# Designing a minibinder against a YdaT family toxin

The target is a toxin YdaT family protein from Enterobacteriaceae.

Target sequence: MQTVSFQQSSRASSNSLIFQCHQSESAVKDIDHRDICSAVRAWAAVEGRVTVALQIQEAAEELQVVGVDFSGQADVWNVKLFRWLDNKEDSAAYRRNIEQLVPAIMYVLPIRYRDRVVKNDTFAYRMARLEKEVSEAKQALMLDAPKKEKLKELGEGIFEMFRVDPDLTAPLLAMVTTMLGAM

Starting binder sequence: NNLTTKEKNQLILYLWDQLTDEVYLSVAQRAAIEATSSKKEKKRIKKERKETKERIASLIKQIFATL

Here is the predicted structure of the unmutated complex.
């Protein structure tokens, strides 16, 4: 029988609850819009705004983020997203849009940009993402998904494991990245 | 290369479950270290966590070797 959700308590949940009490308290509500903008723009400077916007949208759909208008194709959506991030006119609506997207942004933000927002990246969100990715990797294996899909899901699960347990060594992360690229 | 695709998937599922358990254990051990005031107990838990991380590395290698 599969454990159904992040909320499903198990024997490990006593220790997870201790983490949640220590780490989740105010991080989501205290996220600085400018730090998120800075991190996402640094990411986009390397990988491109369209690529970044699509990854954020995909994550938001997986996490079932509500209250955000993703309408438009990639070339419209990326412009809309970065207008909200820049928020040159200090719009409360743009701030709310980004606040709703924070879990999705933090879900896909590469580790190398996370230092700009690390104090706002709650442990609870990292654990929730880990639970989700672990389950998706199992589904891909159980359903014998194409090898590329199995690799994608396994790699994503392992990256989330590194995000909740950041003391894992950099050589191992480099090895996993290389194996994913070679496949 | 003796395993069928079905057998590979079953082995990887087993290793994946073990890996997941070890990661949750590592996270719990980190919390225990932070919550514990005894220097002797912290040292013991840190040693156990090092072993847990070594098993995590081994499980990841086995999964990719099986794919």
């Amino acid at each position: 029988m599969q454990t159904v959700s992040f909320q499903q308590s198990s024997r490990a949940s006593s220790n997870s609850l201790i983490f949640q009490c220590h780490q989740s308290e105010s991080a989501v509500k205290d996220i600085d819009h400018r730090d998120i903008c800075s991190a996402v723009r640094a990411w986009a400077a390397v990988e491109g705004r369209v690529t970044v916007a699509l990854q954020i949208q995909e994550a938001a759909e997986e996490l079932q983020v509500v209250g955000v208008d993703f309408s438009g194709q990639a070339d419209v959506w990326n412009v809309k997203l970065f207008r909200w991030l820049d928020n040159k006119e200090d719009s409360a609506a743009y701030r709310r849009n980004i606040e709703q997207l924070v879990p999705a942004i933090m879900y896909v933000l590469p580790i190398r940009y996370r230092d700009r927002v690390v104090k706002n990246d709650t442990f609870a969100y990292r654990m929730a993402r880990l639970e989700k990715e672990v389950s998706e990797a199992k589904q891909a294996l159980m359903l014998d998904a194409p090898k590329k899909e199995k690799l994608k899901e396994l790699g994503e699960g392992i990256f989330e494991m590194f995000r909740v347990d950041p003391d894992l060594t950099a050589p191992l992360l480099a090895m996993v990245t290389t194996m994913l690229g070679a496949m | 290369n003796n395993l069928t695709t079905k057998e590979k998937n079953q082995l990887i599922l087993y290793l994946w479950d073990q890996l997941t358990d070890e990661v949750y254990l590592s996270v719990a051990q980190r919390a225990a270290i932070e919550a514990t005031s005894s220097k002797k107990e912290k040292k013991r838990i840190k040693k156990e966590r090092k072993e847990t991380k070594e098993r995590i590395a081994s499980l990841i290698k086995q999964i990719f070797a099986t794919l």

All structures and binding outcomes here are model predictions, so experiments might show something different.

## Candidate 1: A28R

Binder Ala28, on helix 1, makes no lasting contact with the target. Under A28R, predicted binding is preserved. The arginine finds no steady partner either, which probably explains the tie, although some packing changes elsewhere. The starting sequence remains the working design, the best so far and the basis for the next substitution.

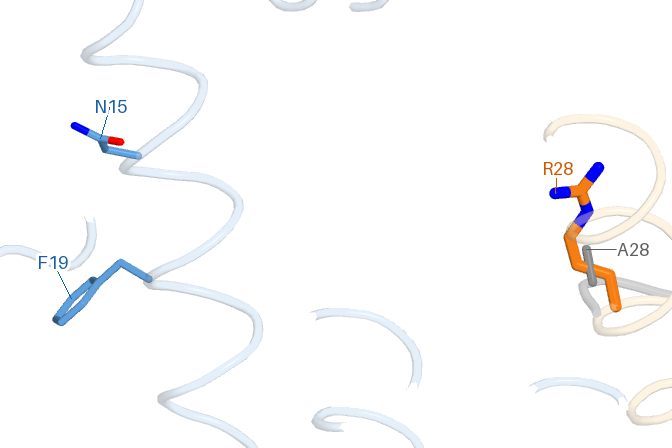
A28R, with the old side chain in gray, the new one in orange, and target Asn15 and Phe19 in blue. These views use one predicted model apiece and draw its polar contacts as dashes; the discussion ignores those that don't recur across predictions.

## Candidate 2: Q18R

Q18R replaces a helix 1 glutamine that has no stable target partner. The candidate is predicted to perform like the working design. Arg18 also stays out of contact, so its charge seems to have nothing to act on. Gln18 stays.

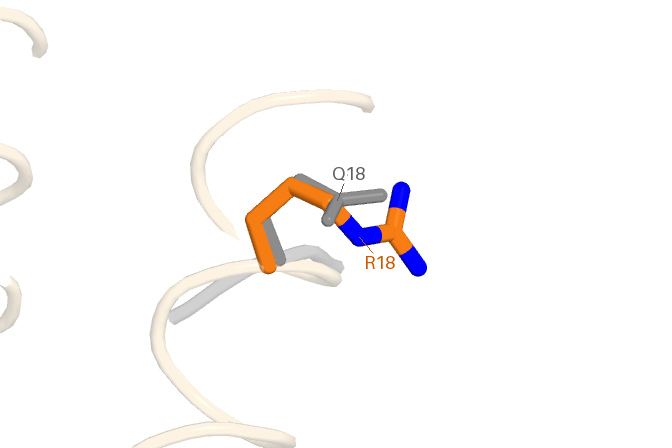
Q18R, with no target residue near enough to be drawn.

## Candidate 3: R49K

Binder Arg49, on helix 2, forms salt bridges with target Asp165 and Asp167 and rests against the latter. R49K makes the design bind better in the prediction.

Lys49 keeps these contacts, and binder Arg30 gains a salt bridge to target Asp165. Lysine's more compact charged group may leave room for Arg30 to share this acidic loop. R49K enters the working design.

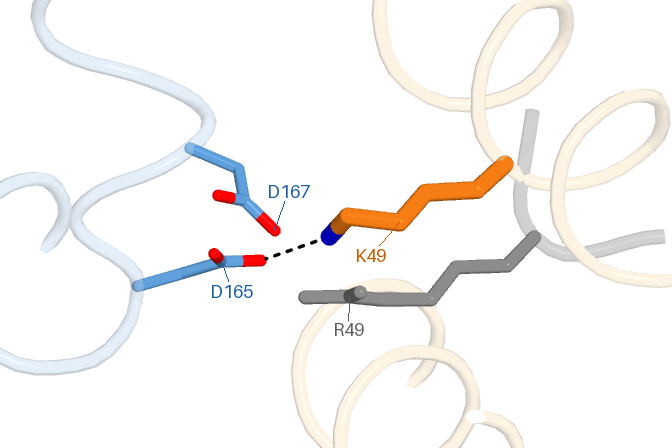
R49K beside target Asp165 and Asp167.

## Candidate 4: D17S

D17S replaces the helix 1 aspartate that pairs with target Lys138. Set against the working design, its computed affinity comes out about even. Ser17 loses the salt bridge and makes no steady contact in its place. The pair may be worth little, as often happens when water competes for the charges. Asp17 is retained.

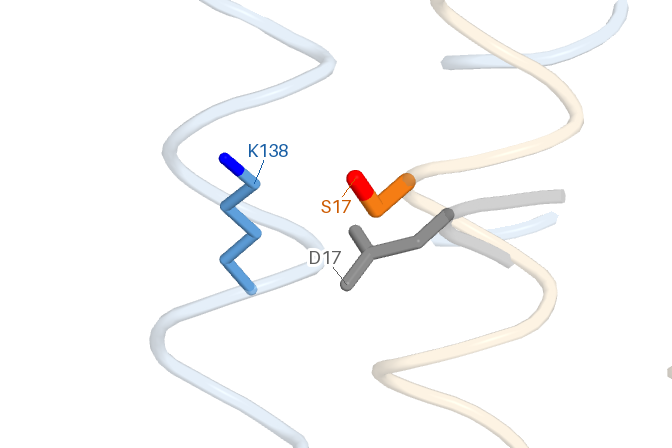
D17S beside target Lys138.

## Candidate 5: I56Y

Binder Ile56, on helix 2, lies against target Leu168. Under I56Y, modelled binding is impaired. Tyr56 still touches Leu168, while binder Ile60 trades target Met175 for Leu172. The bulky ring probably disturbs nearby packing without reaching a new partner, and the working design keeps Ile56.

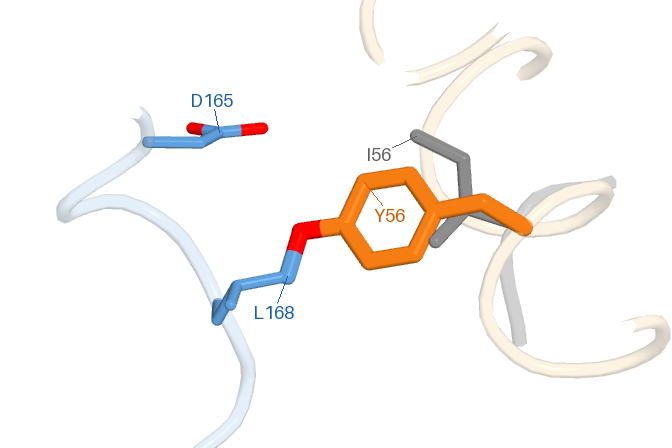
I56Y near target Asp165 and Leu168, with the old binder overlaid on the new pose.

## Candidate 6: K49N

K49N puts a short, neutral amide in place of the binder lysine that bridges target Asp165 and Asp167. This candidate is predicted to underperform the working design.

Asn49 holds neither aspartate. Binder Lys53 picks up a salt bridge to Asp167, apparently without making up the loss. Together with R49K, this suggests that position 49 needs both reach and positive charge. Lys49 stays.

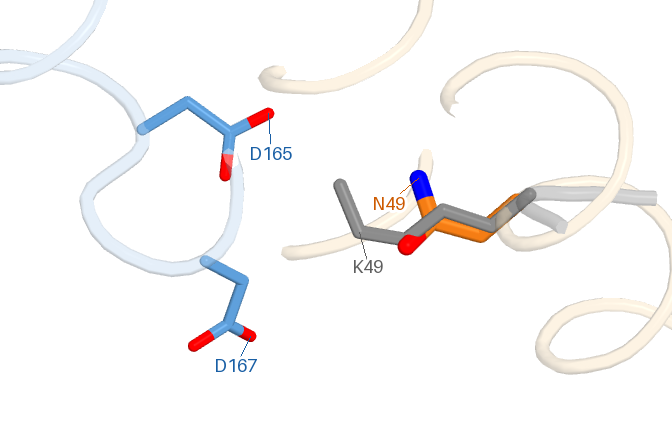
K49N beside target Asp165 and Asp167.

## Candidate 7: R30E

Binder Arg30, on helix 1, pairs with target Asp165 and leans on Pro166. R30E makes the design bind worse in the model. Glu30 sits close to target Asp165 and Asp167, so attraction likely gives way to repulsion between like charges. The substitution is dropped.

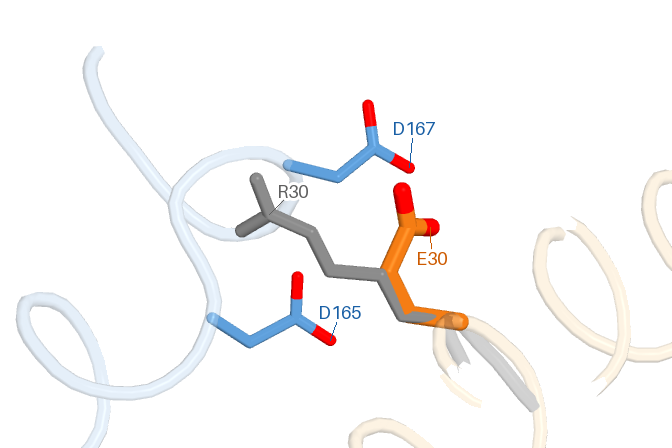
R30E near target Asp165 and Asp167, with the old binder overlaid on the new pose.

## Candidate 8: Y24F

On helix 1, binder Tyr24 touches target Met127 and Leu130 and hydrogen bonds to Glu131. The predicted affinity of the Y24F variant comes out roughly level with the working design. Phe24 keeps the hydrophobic contacts and loses the hydrogen bond, suggesting that the hydroxyl adds little. Tyr24 is kept.

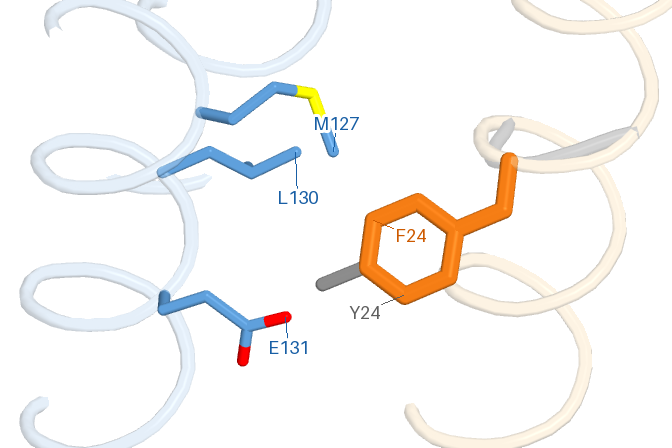
Y24F among target Met127, Leu130 and Glu131, with the old binder overlaid on the new pose.

## Candidate 9: V27P

Binder Val27, on helix 1, nestles against target Phe123 and Val164. Under V27P, predicted binding is severely impaired.

Pro27 retains only the Phe123 contact, the binder shifts on the target, and binder Lys49 loses its salt bridges to target Asp165 and Asp167. Proline lacks the backbone amide hydrogen that a helix relies on, so a local distortion may be spreading across the interface. Val27 stays.

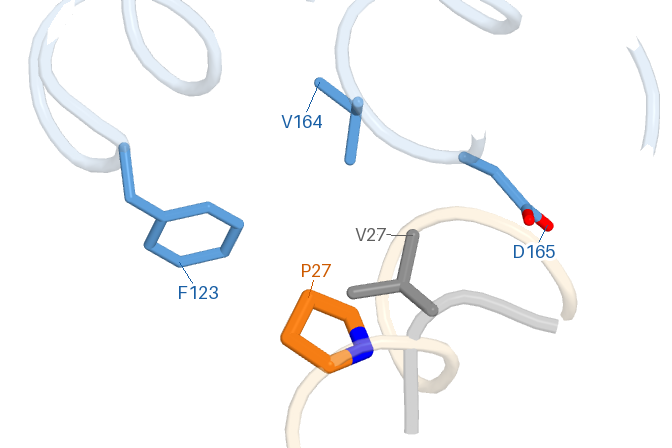
V27P beside target Phe123, Val164 and Asp165.

## Candidate 10: S26F

S26F replaces a helix 1 serine that hydrogen bonds to target Asp165. In the prediction, the candidate falls far short of the working design.

Phe26 presses against target Asp165, Asp167 and Leu168, but the hydrogen bond is gone and the binder sits differently, with its Ile56 parting from Leu168. The ring is probably too large for this space: touching more residues need not mean fitting better. Ser26 is retained.

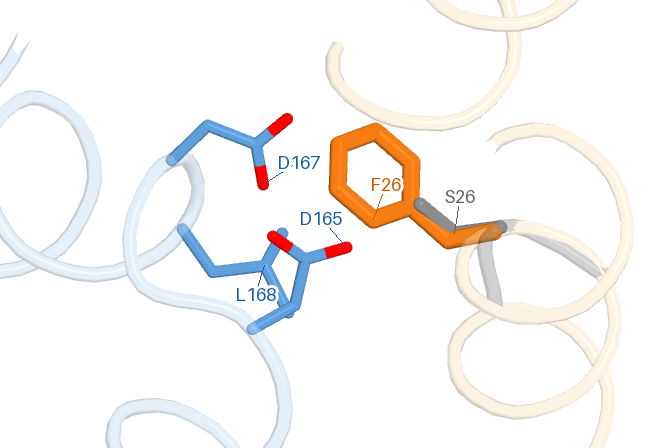
S26F against target Asp165, Asp167 and Leu168, with the old binder overlaid on the new pose.

## Candidate 11: N9E

Binder Asn9, early in helix 1, hydrogen bonds to target Asp144 and Lys150. N9E is predicted to make the design bind far worse.

Glu9 loses these bonds and brings a negative charge close to Asp144, without forming a salt bridge to Lys150. A neutral amide can both donate and accept hydrogen bonds, which likely suits a site of mixed charge. Asn9 stays.

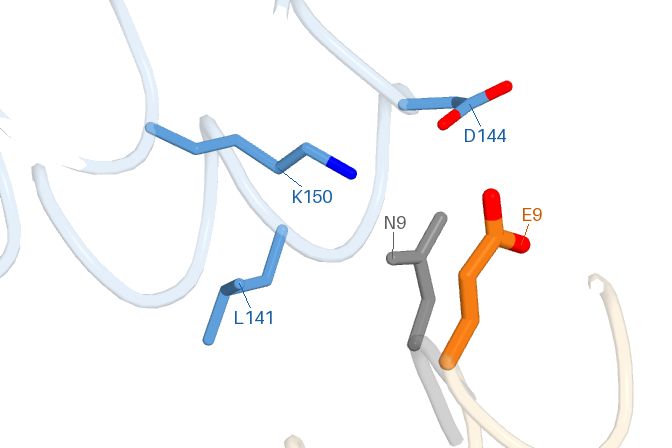
N9E beside target Leu141, Asp144 and Lys150.

## Candidate 12: V27Y

V27Y returns to the binder valine that contacts target Phe123 and Val164. Its computed affinity comes out behind that of the working design.

Tyr27 keeps those partners and also reaches target Ile111, while binder Thr20 loses touch with target Val134. These contacts do not clearly explain the decline. Taken with V27P, it suggests a preference for a modest side chain that leaves the helical backbone intact. Val27 is kept.

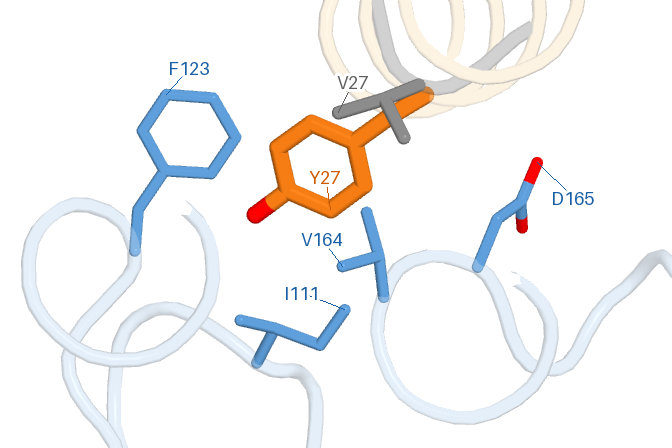
V27Y near target Ile111, Phe123, Val164 and Asp165, with the old binder overlaid on the new pose.

## Candidate 13: K53I

In the working design, Lys53 on helix 2 rests on target Leu168 and forms no salt bridge. Under K53I, predicted binding is improved.

Ile53 contacts target Leu168, Pro171 and Leu172. Nearby, binder Ile56 gains target Leu172, and binder Ala57 gains target Met175. Farther off, binder Asp21 pairs with target Arg11, while binder Arg30 lets go of target Asp165. A branched hydrocarbon probably matches this nonpolar patch better than lysine does. K53I joins R49K in the working design.

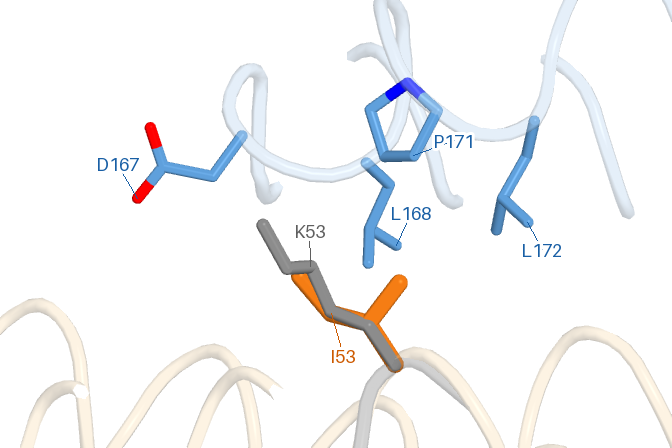
K53I near target Asp167, Leu168, Pro171 and Leu172, with the old binder overlaid on the new pose.

## Candidate 14: I12L

I12L changes the branching of a helix 1 side chain that touches target Leu141. The candidate is predicted to underperform the working design by a wide margin.

Leu12 still meets Leu141, but the binder moves. Its Asn9 loses a hydrogen bond to the Leu141 backbone, its Val23 leaves target Leu168, and its Arg30 loses a salt bridge to target Asp167, though other contacts form. Isoleucine's shape may help seat the helix, but the local contact alone does not explain so large an effect. Ile12 stays.

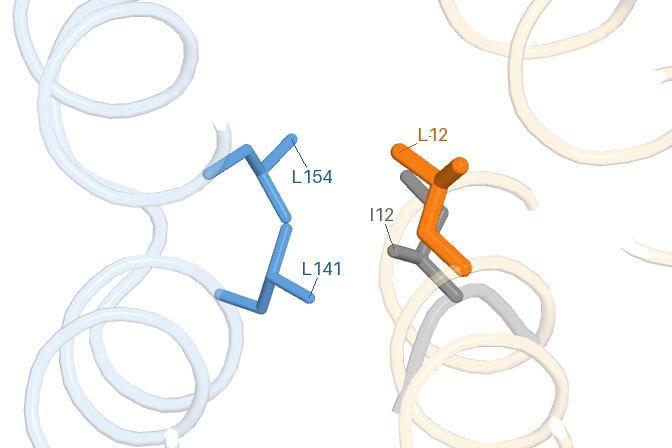
I12L beside target Leu141 and Leu154.

## Candidate 15: T20M

Binder Thr20, on helix 1, only grazes target Val134 and Met161. With T20M, the design is expected to bind about as it did before.

Met20 settles against both and reaches target Leu130. However, binder Asp21 loses its salt bridge to target Arg11, and binder Val23 loses target Leu168, so gains and losses may cancel. T20M is not carried forward.

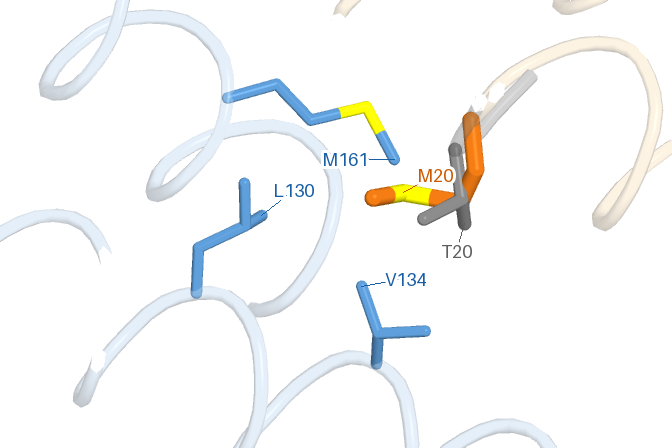
T20M among target Leu130, Val134 and Met161.

## The final design

The best design overall is R49K/K53I, which is predicted to bind far better than the starting sequence and has a confidently modelled interface.

Final binder sequence: NNLTTKEKNQLILYLWDQLTDEVYLSVAQRAAIEATSSKKEKKRIKKEKKETIERIASLIKQIFATL

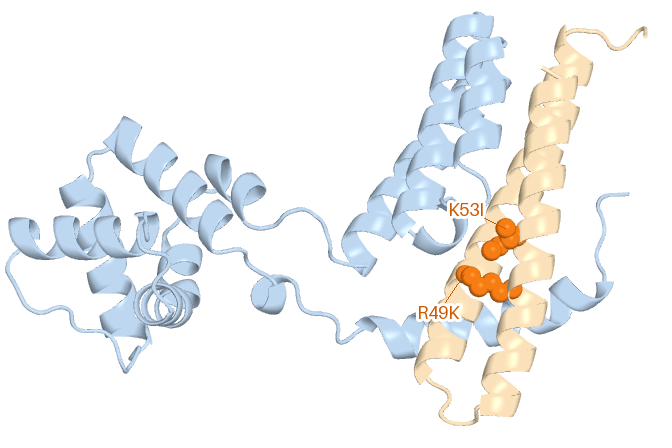
The final complex, with the target in pale blue, the binder in pale orange, and the R49K/K53I side chains as orange spheres.

## What this target wants from a binder

The predictions favor two helices covering a long hydrophobic surface. Binder Trp16 sits among target residues including Val134, Leu154, Ile158 and Met161, and binder Phe64 lies against target Leu151, Ile158, Met179 and their neighbors. Binder Leu13, Ile60 and Leu67 extend this surface. None of these positions is varied, so their importance is inferred from contacts alone.

At the target's acidic loop, Asp165 and Asp167, the predictions favor positive charge at binder positions 30 and 49, with lysine ahead of arginine at 49, and a small hydrogen-bonding serine at 26. The adjoining patch around target Leu168 favors aliphatic side chains, with isoleucine at binder positions 53 and 56. Helix 1 also does best with a neutral amide at 9, isoleucine at 12 and valine at 27. Binder positions 17, 18, 20, 24 and 28 tolerate the substitutions tried, without clear gain.

The predictions argue against acidic residues at binder positions 9 and 30, a short neutral residue at 49, aromatic bulk at 26, 27 and 56, proline at 27, and even the seemingly conservative leucine at 12.